# Interface mutations in a minibinder against a TetR family regulator

The target was a putative TetR family transcriptional regulator from Nocardiaceae.

Target sequence: MAAGPRARLIEHTISTVQQHGVHAAALSELLRRSNTSRNSLYQHFPSGKGELVQTAGRIVARLVYSHVSTMADALQTAPSVQQWLTDLLAFWRAPLEQSDYSAGSFMMAAALDELDPAVQSIAGQAFAEWTARLADGIVATGIERATAVSLAGFLLTTIEGTIVHSRALKSPHPFDQAVTQLTILLNLHLSQR

Starting minibinder: MAKKLTRAEVIRKAREAAAFYGEPDGVQDAYKFLLRLYDSGQLTEEQYDVFDREKSKAYRARR

Predicted complex (target, then binder):
Amino acid sequence: MAAGPRARLIEHTISTVQQHGVHAAALSELLRRSNTSRNSLYQHFPSGKGELVQTAGRIVARLVYSHVSTMADALQTAPSVQQWLTDLLAFWRAPLEQSDYSAGSFMMAAALDELDPAVQSIAGQAFAEWTARLADGIVATGIERATAVSLAGFLLTTIEGTIVHSRALKSPHPFDQAVTQLTILLNLHLSQR
Amino acid sequence: MAKKLTRAEVIRKAREAAAFYGEPDGVQDAYKFLLRLYDSGQLTEEQYDVFDREKSKAYRARR
Repeated sequence: MAAGPRARLIEHTISTVQQHGVHAAALSELLRRSNTSRNSLYQHFPSGKGELVQTAGRIVARLVYSHVSTMADALQTAPSVQQWLTDLLAFWRAPLEQSDYSAGSFMMAAALDELDPAVQSIAGQAFAEWTARLADGIVATGIERATAVSLAGFLLTTIEGTIVHSRALKSPHPFDQAVTQLTILLNLHLSQR
Repeated sequence: MAKKLTRAEVIRKAREAAAFYGEPDGVQDAYKFLLRLYDSGQLTEEQYDVFDREKSKAYRARR
């Protein structure tokens, strides 16, 4: 029921990075937000803040991979491309709306981290794995693999840009625009397969 | 050290995760459920694949 110190540290680290980026996540503030002692932090994460951020990043990468896997497998039997895209993007749209547009993408923040190559590497690997998994789902519809990889990469690039735009505008409108235009794009490719 | 789940327990948790998608605010509940499960260390690398497959299967069955 109630989360232990390790889970609280991870949850608040994810939230802080999503809102303020990796470098704005001062360790004293993470401890305060998670109601966790410095001693407890080092018991769970002996290497300190860097280890905590990297652990959080790997968990987020896996969470998103699981969603991407489910949606990739669902594409072939989806009632429409528009509904499929709406459901795919909901994983990013819903938390953004629920945070009143204050929380962005953990992986975008990680990708922009110039000081910790391990954090940046986690983001790069995550994007590559998500792209490959989405591409598998697109191939299952009969689209040629090189095209499927390009579409999958573009879907993920668009999602990340959509989050940035929505956050800056405090509006869900960029998600509506993304669904509309990606629906046209994907239907075009499906018609030509 | 965290005890690894049995295959039956992995499948049950995958179905539980998929069920959240059917609820109005279920995406956040799915996120929290998965976060805690993955941090627990109870899944082996092979079991992540089983988990994802069974979650996808359960998701499609609910449509």

No binding measurements entered this work, and every structure and effect described is a prediction.

## 1. Y38H/D52N

Binder Y38, in helix 2, packed against target R62 and L63, and binder D52, in helix 3, against target S66 and S69; both hydrogen-bonded to S66. Under Y38H/D52N, predicted affinity went down, so the starting design remained the current lead. N52 kept its bond to S66 but left S69, while H38 touched target I59 and R62, losing L63 and S66. The smaller, more polar ring may have covered this partly nonpolar patch less well.

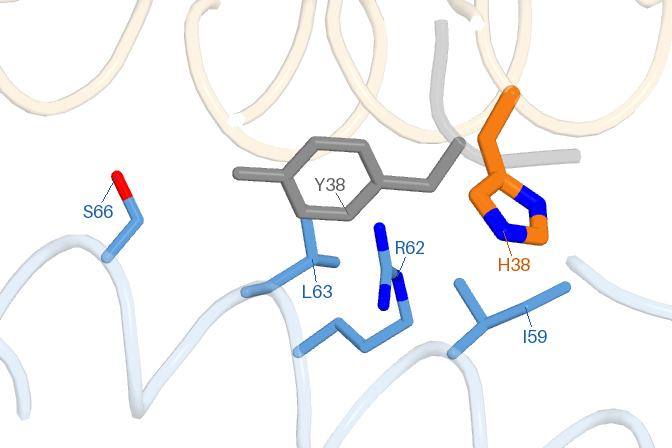
Y38H beside target I59, R62, L63 and S66, with the old side chain in gray, the new one in orange and target residues in blue. Here and below, any dashes link polar atoms that lie close in one sampled model; a bond that most other predictions lack is treated as absent in the text.

## 2. L34P/R36L

In helix 2, L34 rested on target L63 and R36 formed a salt bridge with target E11. With L34P/R36L, engagement was predicted to be severely impaired. The binder shifted, P34 made no stable contact, and L36 met target I10 instead of E11. Proline probably distorted the helix, although the lost charge pair may also have mattered.

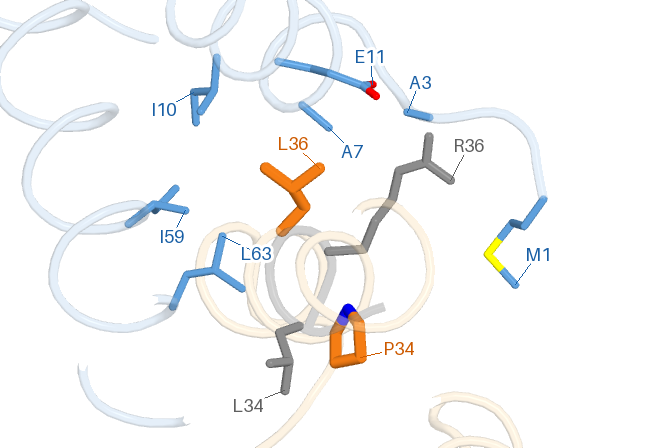
L34P/R36L with target A7, I10, E11, I59 and L63.

## 3. D52L/S56V

Along helix 3, D52 hydrogen-bonded to target S66, and S56 to target T70 and D73. In the model, D52L/S56V seemed to leave affinity far lower. The variant could not be placed reliably, so its contacts were unknown. Nonpolar side chains plausibly suited this strip of hydroxyl and carboxylate groups poorly.

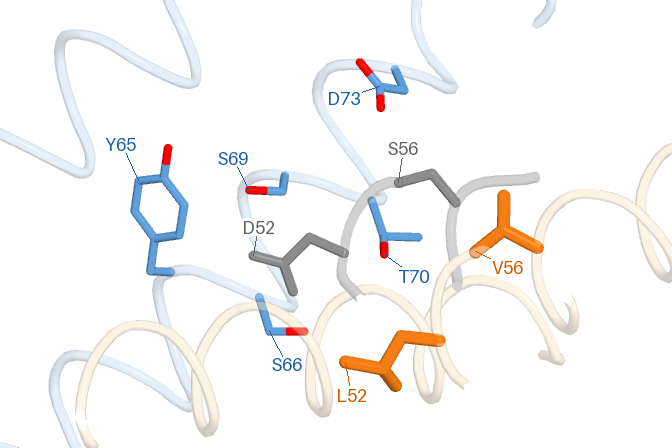
D52L/S56V, laid onto the earlier design's pose, near target S66, S69, T70 and D73.

## 4. Y38K/R60L

Y38 lay on target R62 and L63, and R60, late in helix 3, on target A74. When Y38K/R60L was applied, computed binding fell steeply. L60 still touched A74, but K38 gave up the tyrosine's packing and brought a positive charge close to target R62. Repulsion was a likely contributor.

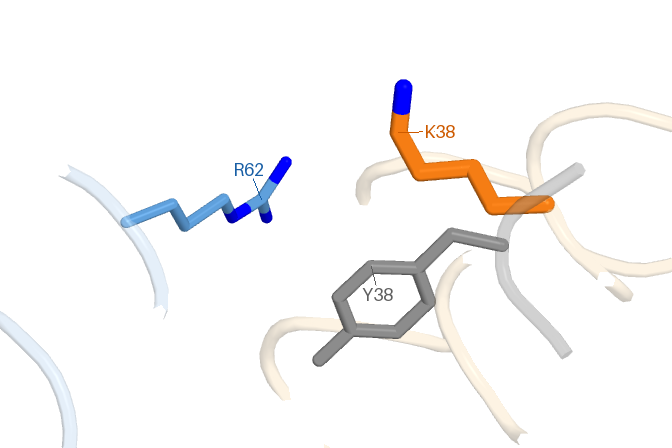
Y38K near target R62, with the old binder laid onto the new pose.

## 5. Y21T/Y38T

Y21, in helix 1, packed on and hydrogen-bonded to target H67, while Y38 spanned target R62, L63 and S66. For Y21T/Y38T, the prediction was binding much weaker than the current lead's. T21 only grazed H67, and T38 reached target I59 and R62 but missed L63 and S66. Threonine may have been too short to cover L63, and it also favors helices less.

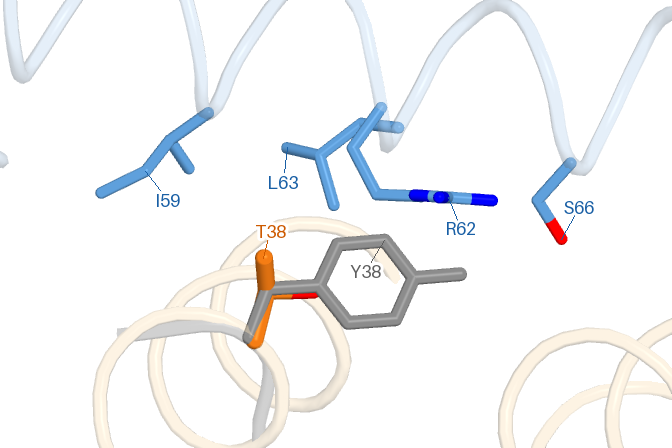
Y38T among target I59, R62, L63 and S66.

## 6. D39S/R62N

D39, in helix 2, formed a salt bridge with target R6 and packed on target I10 and I59; the binder's own R62, in helix 3, had no stable partner. Predicted binding with D39S/R62N improved, and this variant became the current lead.

S39 packed on target A7 and I10 and hydrogen-bonded to target E11 and, through the backbone, to R6. Binder R60 also gained a salt bridge with target D73. A small neutral residue may have fitted better than aspartate beside the acidic E11. N62 still had no partner, but an indirect contribution could not be excluded.

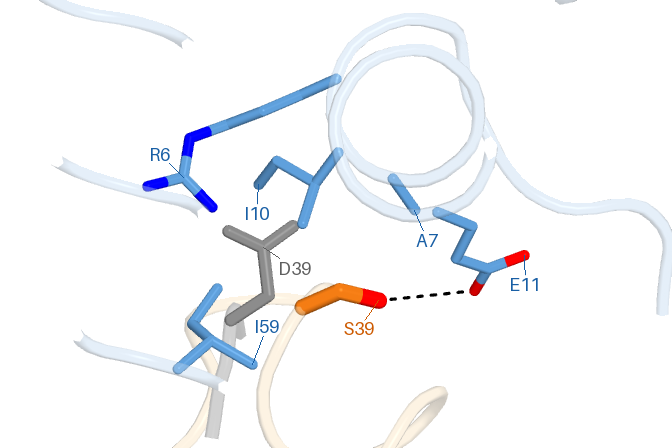
D39S with target R6, A7, I10, E11 and I59.

## 7. K55L/S56A

In helix 3, K55 hydrogen-bonded to target S66 and T70, and S56 to target D73. Under K55L/S56A, modelled affinity dropped. L55 found no lasting contact, A56 merely packed on T70, and binder Y21 lost target H67. Removing hydrogen-bond donors from this polar strip was the likely cost.

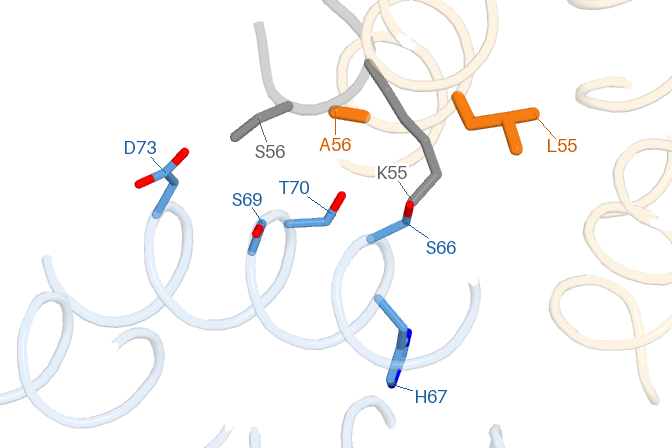
K55L/S56A facing target S66, T70 and D73.

## 8. Y38H/S39D

Y38 packed on target R62 and L63, while S39 hydrogen-bonded to target R6 and E11. Once the binder took on Y38H/S39D, its expected engagement was greatly impaired. H38 touched only target I59, and D39 only target A7, without recovering the original salt bridge. Histidine again left L63 uncovered, and losing the serine's bonds probably compounded this.

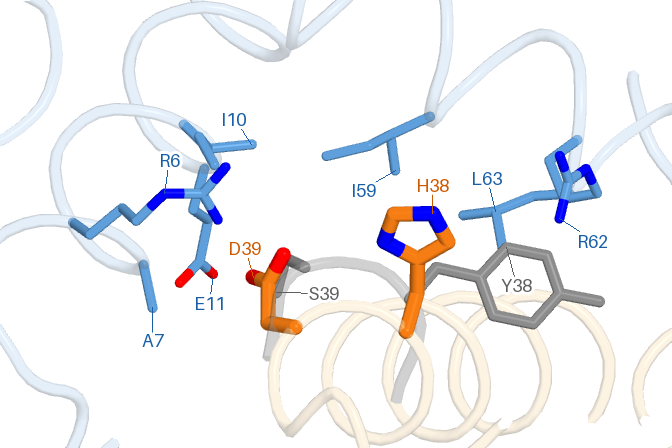
Y38H/S39D near target R6, A7, E11, I59, R62 and L63.

## 9. Y21L/L35V

Y21 engaged target H67, and L35, in helix 2, packed on target E11 and L63. Y21L/L35V appeared to leave predicted affinity about where it was, and was not carried forward. L21 only brushed target T70, and V35 kept E11 alone. The lost contacts may have been dispensable, or offset by new ones such as binder Y31's hydrogen bond to target Q18.

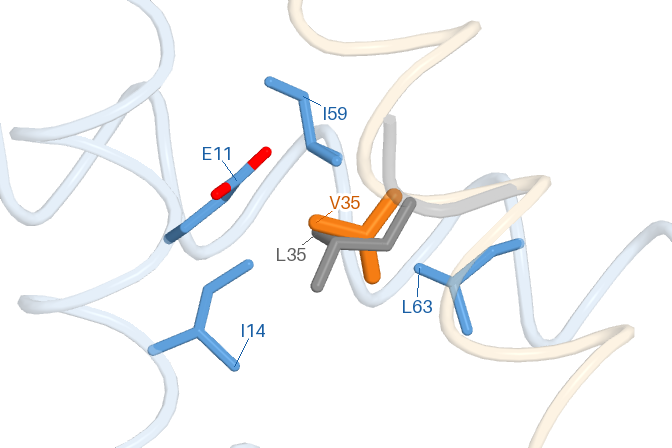
L35V with target E11, I14, I59 and L63.

## 10. Y48W/R60F

In helix 3, Y48 packed on target R62 and R60 paired with target D73. With Y48W/R60F applied, computed binding went down sharply. W48 stayed on R62 and added a backbone hydrogen bond, while F60 packed on target D73 and A74. Phenylalanine could not replace the salt bridge, a plausible cause, though the tryptophan's bulk may have shared the blame.

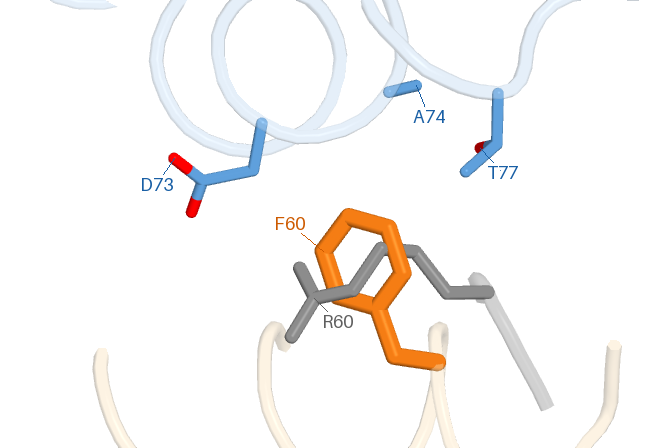
R60F beside target D73, A74 and T77.

## 11. E45R/Y48M

E45 and Y48, both in helix 3, met target R62 through a salt bridge and packing, respectively. The forecast for E45R/Y48M was essentially unchanged binding, and the current lead was kept. R45 had no stable partner, but M48 packed on R62 and made a backbone hydrogen bond to it. Binder D52 took over the salt bridge, which probably made E45 expendable.

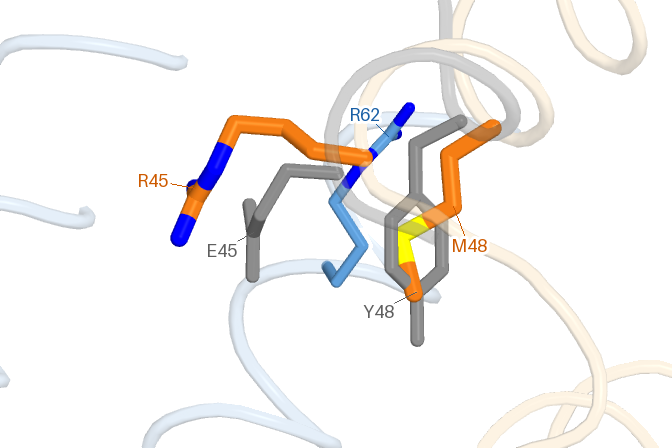
E45R/Y48M around target R62.

## 12. E45D/S56T

E45 paired with target R62, and S56 hydrogen-bonded to target D73. Predicted binding with E45D/S56T worsened. D45 preserved the salt bridge, whereas T56 packed on D73 without the hydrogen bond. Since position 45 had tolerated a charge reversal, threonine was the likelier cause, perhaps because its methyl group misdirected the hydroxyl.

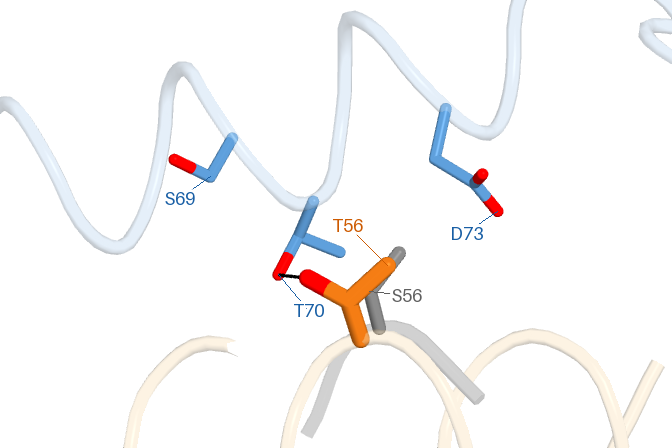
S56T opposite target S69, T70 and D73.

## 13. Q28I/L34R

In helix 2, Q28 hydrogen-bonded to target Q98 and L34 packed on target L63. Under Q28I/L34R, expected affinity fell a long way. I28 packed on target A94 and Q98 but could not hydrogen-bond, and R34 only skimmed target L63, S66, H67 and F91. Trading a fitted leucine for a charged group probably hurt, as may the lost bond to Q98.

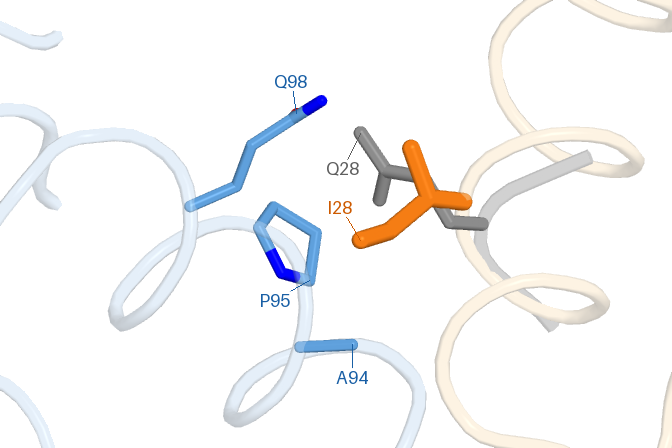
Q28I with target A94, P95 and Q98.

## 14. S56H/R63T

S56 hydrogen-bonded to target D73, while binder R63, in the terminal loop, lightly touched target P79. When the binder carried S56H/R63T, modelled engagement was badly impaired. H56 kept the bond to D73, T63 made no stable contact, and binder Y21 moved from target H67 to T70. Histidine may have been too bulky, but the contacts did not explain so large a loss.

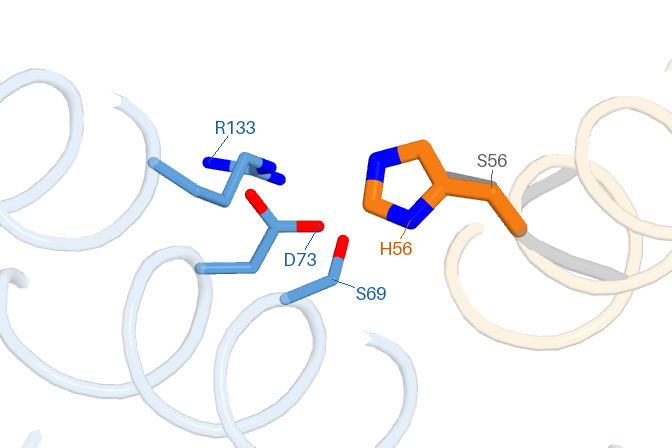
S56H near target S69, D73 and R133, with the old binder laid onto the new pose.

## 15. V27I/S39E

V27, in helix 2, packed on target A90 and F91, and S39 hydrogen-bonded to target R6 and E11. By prediction, V27I/S39E seemed to leave affinity roughly level, so neither mutation was retained. I27 extended its packing to target H67 and D87. E39 kept the backbone bond to R6 but placed its charge near E11. Better packing may have cancelled the repulsion, or the flexible glutamate may simply have been tolerated.

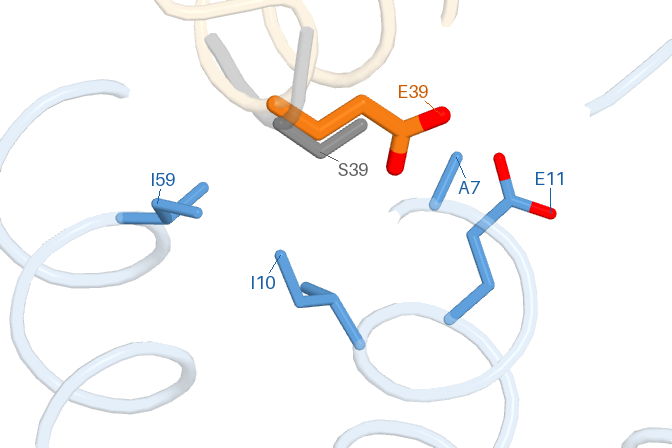
S39E among target A7, I10, E11 and I59.

## 16. S56R/R60Y

S56 and R60 both engaged target D73, by a hydrogen bond and a salt bridge. On applying S56R/R60Y, predicted binding went down. R56 took over the salt bridge and packed on target S69 and T70, but approached the positively charged target R133; Y60 only grazed target T77. The relocated arginine apparently could not replace the original pair.

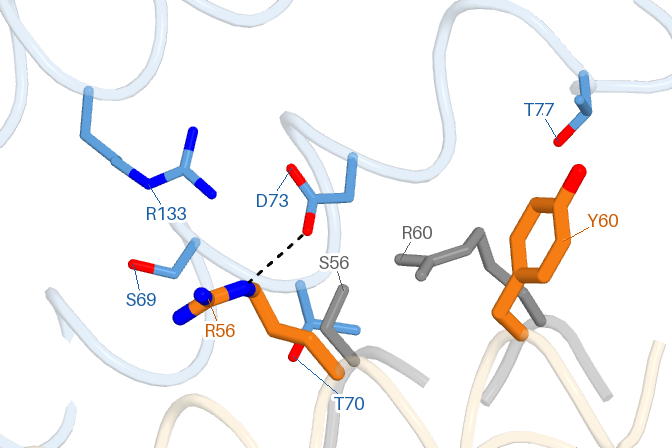
S56R/R60Y with target S69, T70, D73, T77 and R133.

## 17. L34K/Y59F

L34 rested on target L63, and Y59, in helix 3, on target T70 and A74. L34K/Y59F was predicted to bind far more weakly than the current lead. F59 reproduced the tyrosine's packing, whereas K34 abandoned L63 for a hydrogen bond to target S66. Binder S39 and S56 also lost their bonds to target E11 and D73. As with proline and arginine at position 34, lost packing on L63 was the likeliest explanation.

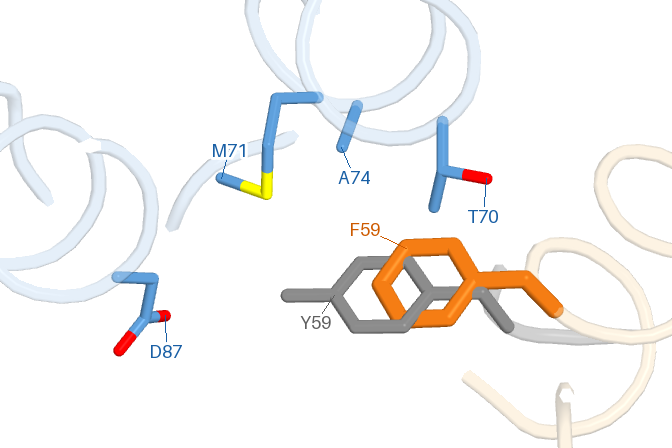
Y59F near target T70, M71, A74 and D87.

## 18. Y31R/Y38L

In helix 2, Y31 packed on target L63 and F91, and Y38 on target R62 and L63. Computed binding with Y31R/Y38L improved, making this variant the current lead. R31 kept the same partners, presumably through its aliphatic stem. L38 covered target I59, R62 and L63 together, which histidine, lysine and threonine had not done. A nonpolar, helix-favoring residue probably suited this patch, although the two mutations were never separated.

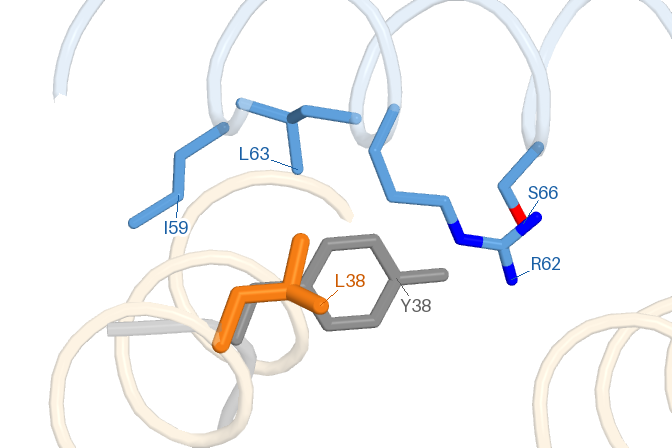
Y38L against target I59, R62, L63 and S66.

## Final design and the target's preferences

The best design combined Y31R/Y38L/D39S/R62N. It had a confidently modelled interface and was predicted to bind far better than the starting design.

Final sequence: MAKKLTRAEVIRKAREAAAFYGEPDGVQDARKFLLRLLSSGQLTEEQYDVFDREKSKAYRANR

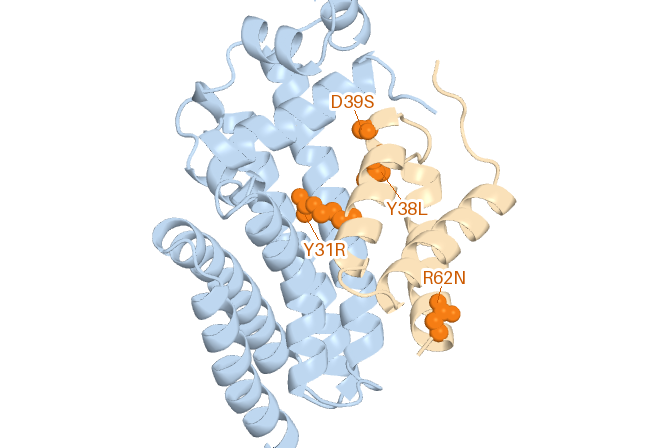
The final complex, with the target in pale blue, the binder in pale orange and the side chains that differ from the start as orange spheres.

Because mutations came in pairs, preferences at single positions remained inferences. On helix 2, the predictions favored nonpolar cover for target I59, L63 and the stem of R62, supplied by leucines at binder positions 34 and 38. Binder V27 and R31 extended this packing to target F91, and Q28 hydrogen-bonded to target Q98. Near target R6 and E11, they favored a small, neutral serine at position 39, with binder R36 pairing with E11.

On helix 3, the predictions favored polar partners: D52 for target R62 and S66, K55 for S66, and S56 with R60 for target D73. Binder positions 21, 27, 35, 45 and 48 each accepted a substitution with little net change.

The predictions argued against proline or a positive charge at position 34; histidine, threonine or lysine at 38; a return to aspartate at 39; and nonpolar residues along the polar face of helix 3. Every variant that replaced S56 or R60 was predicted to bind more weakly.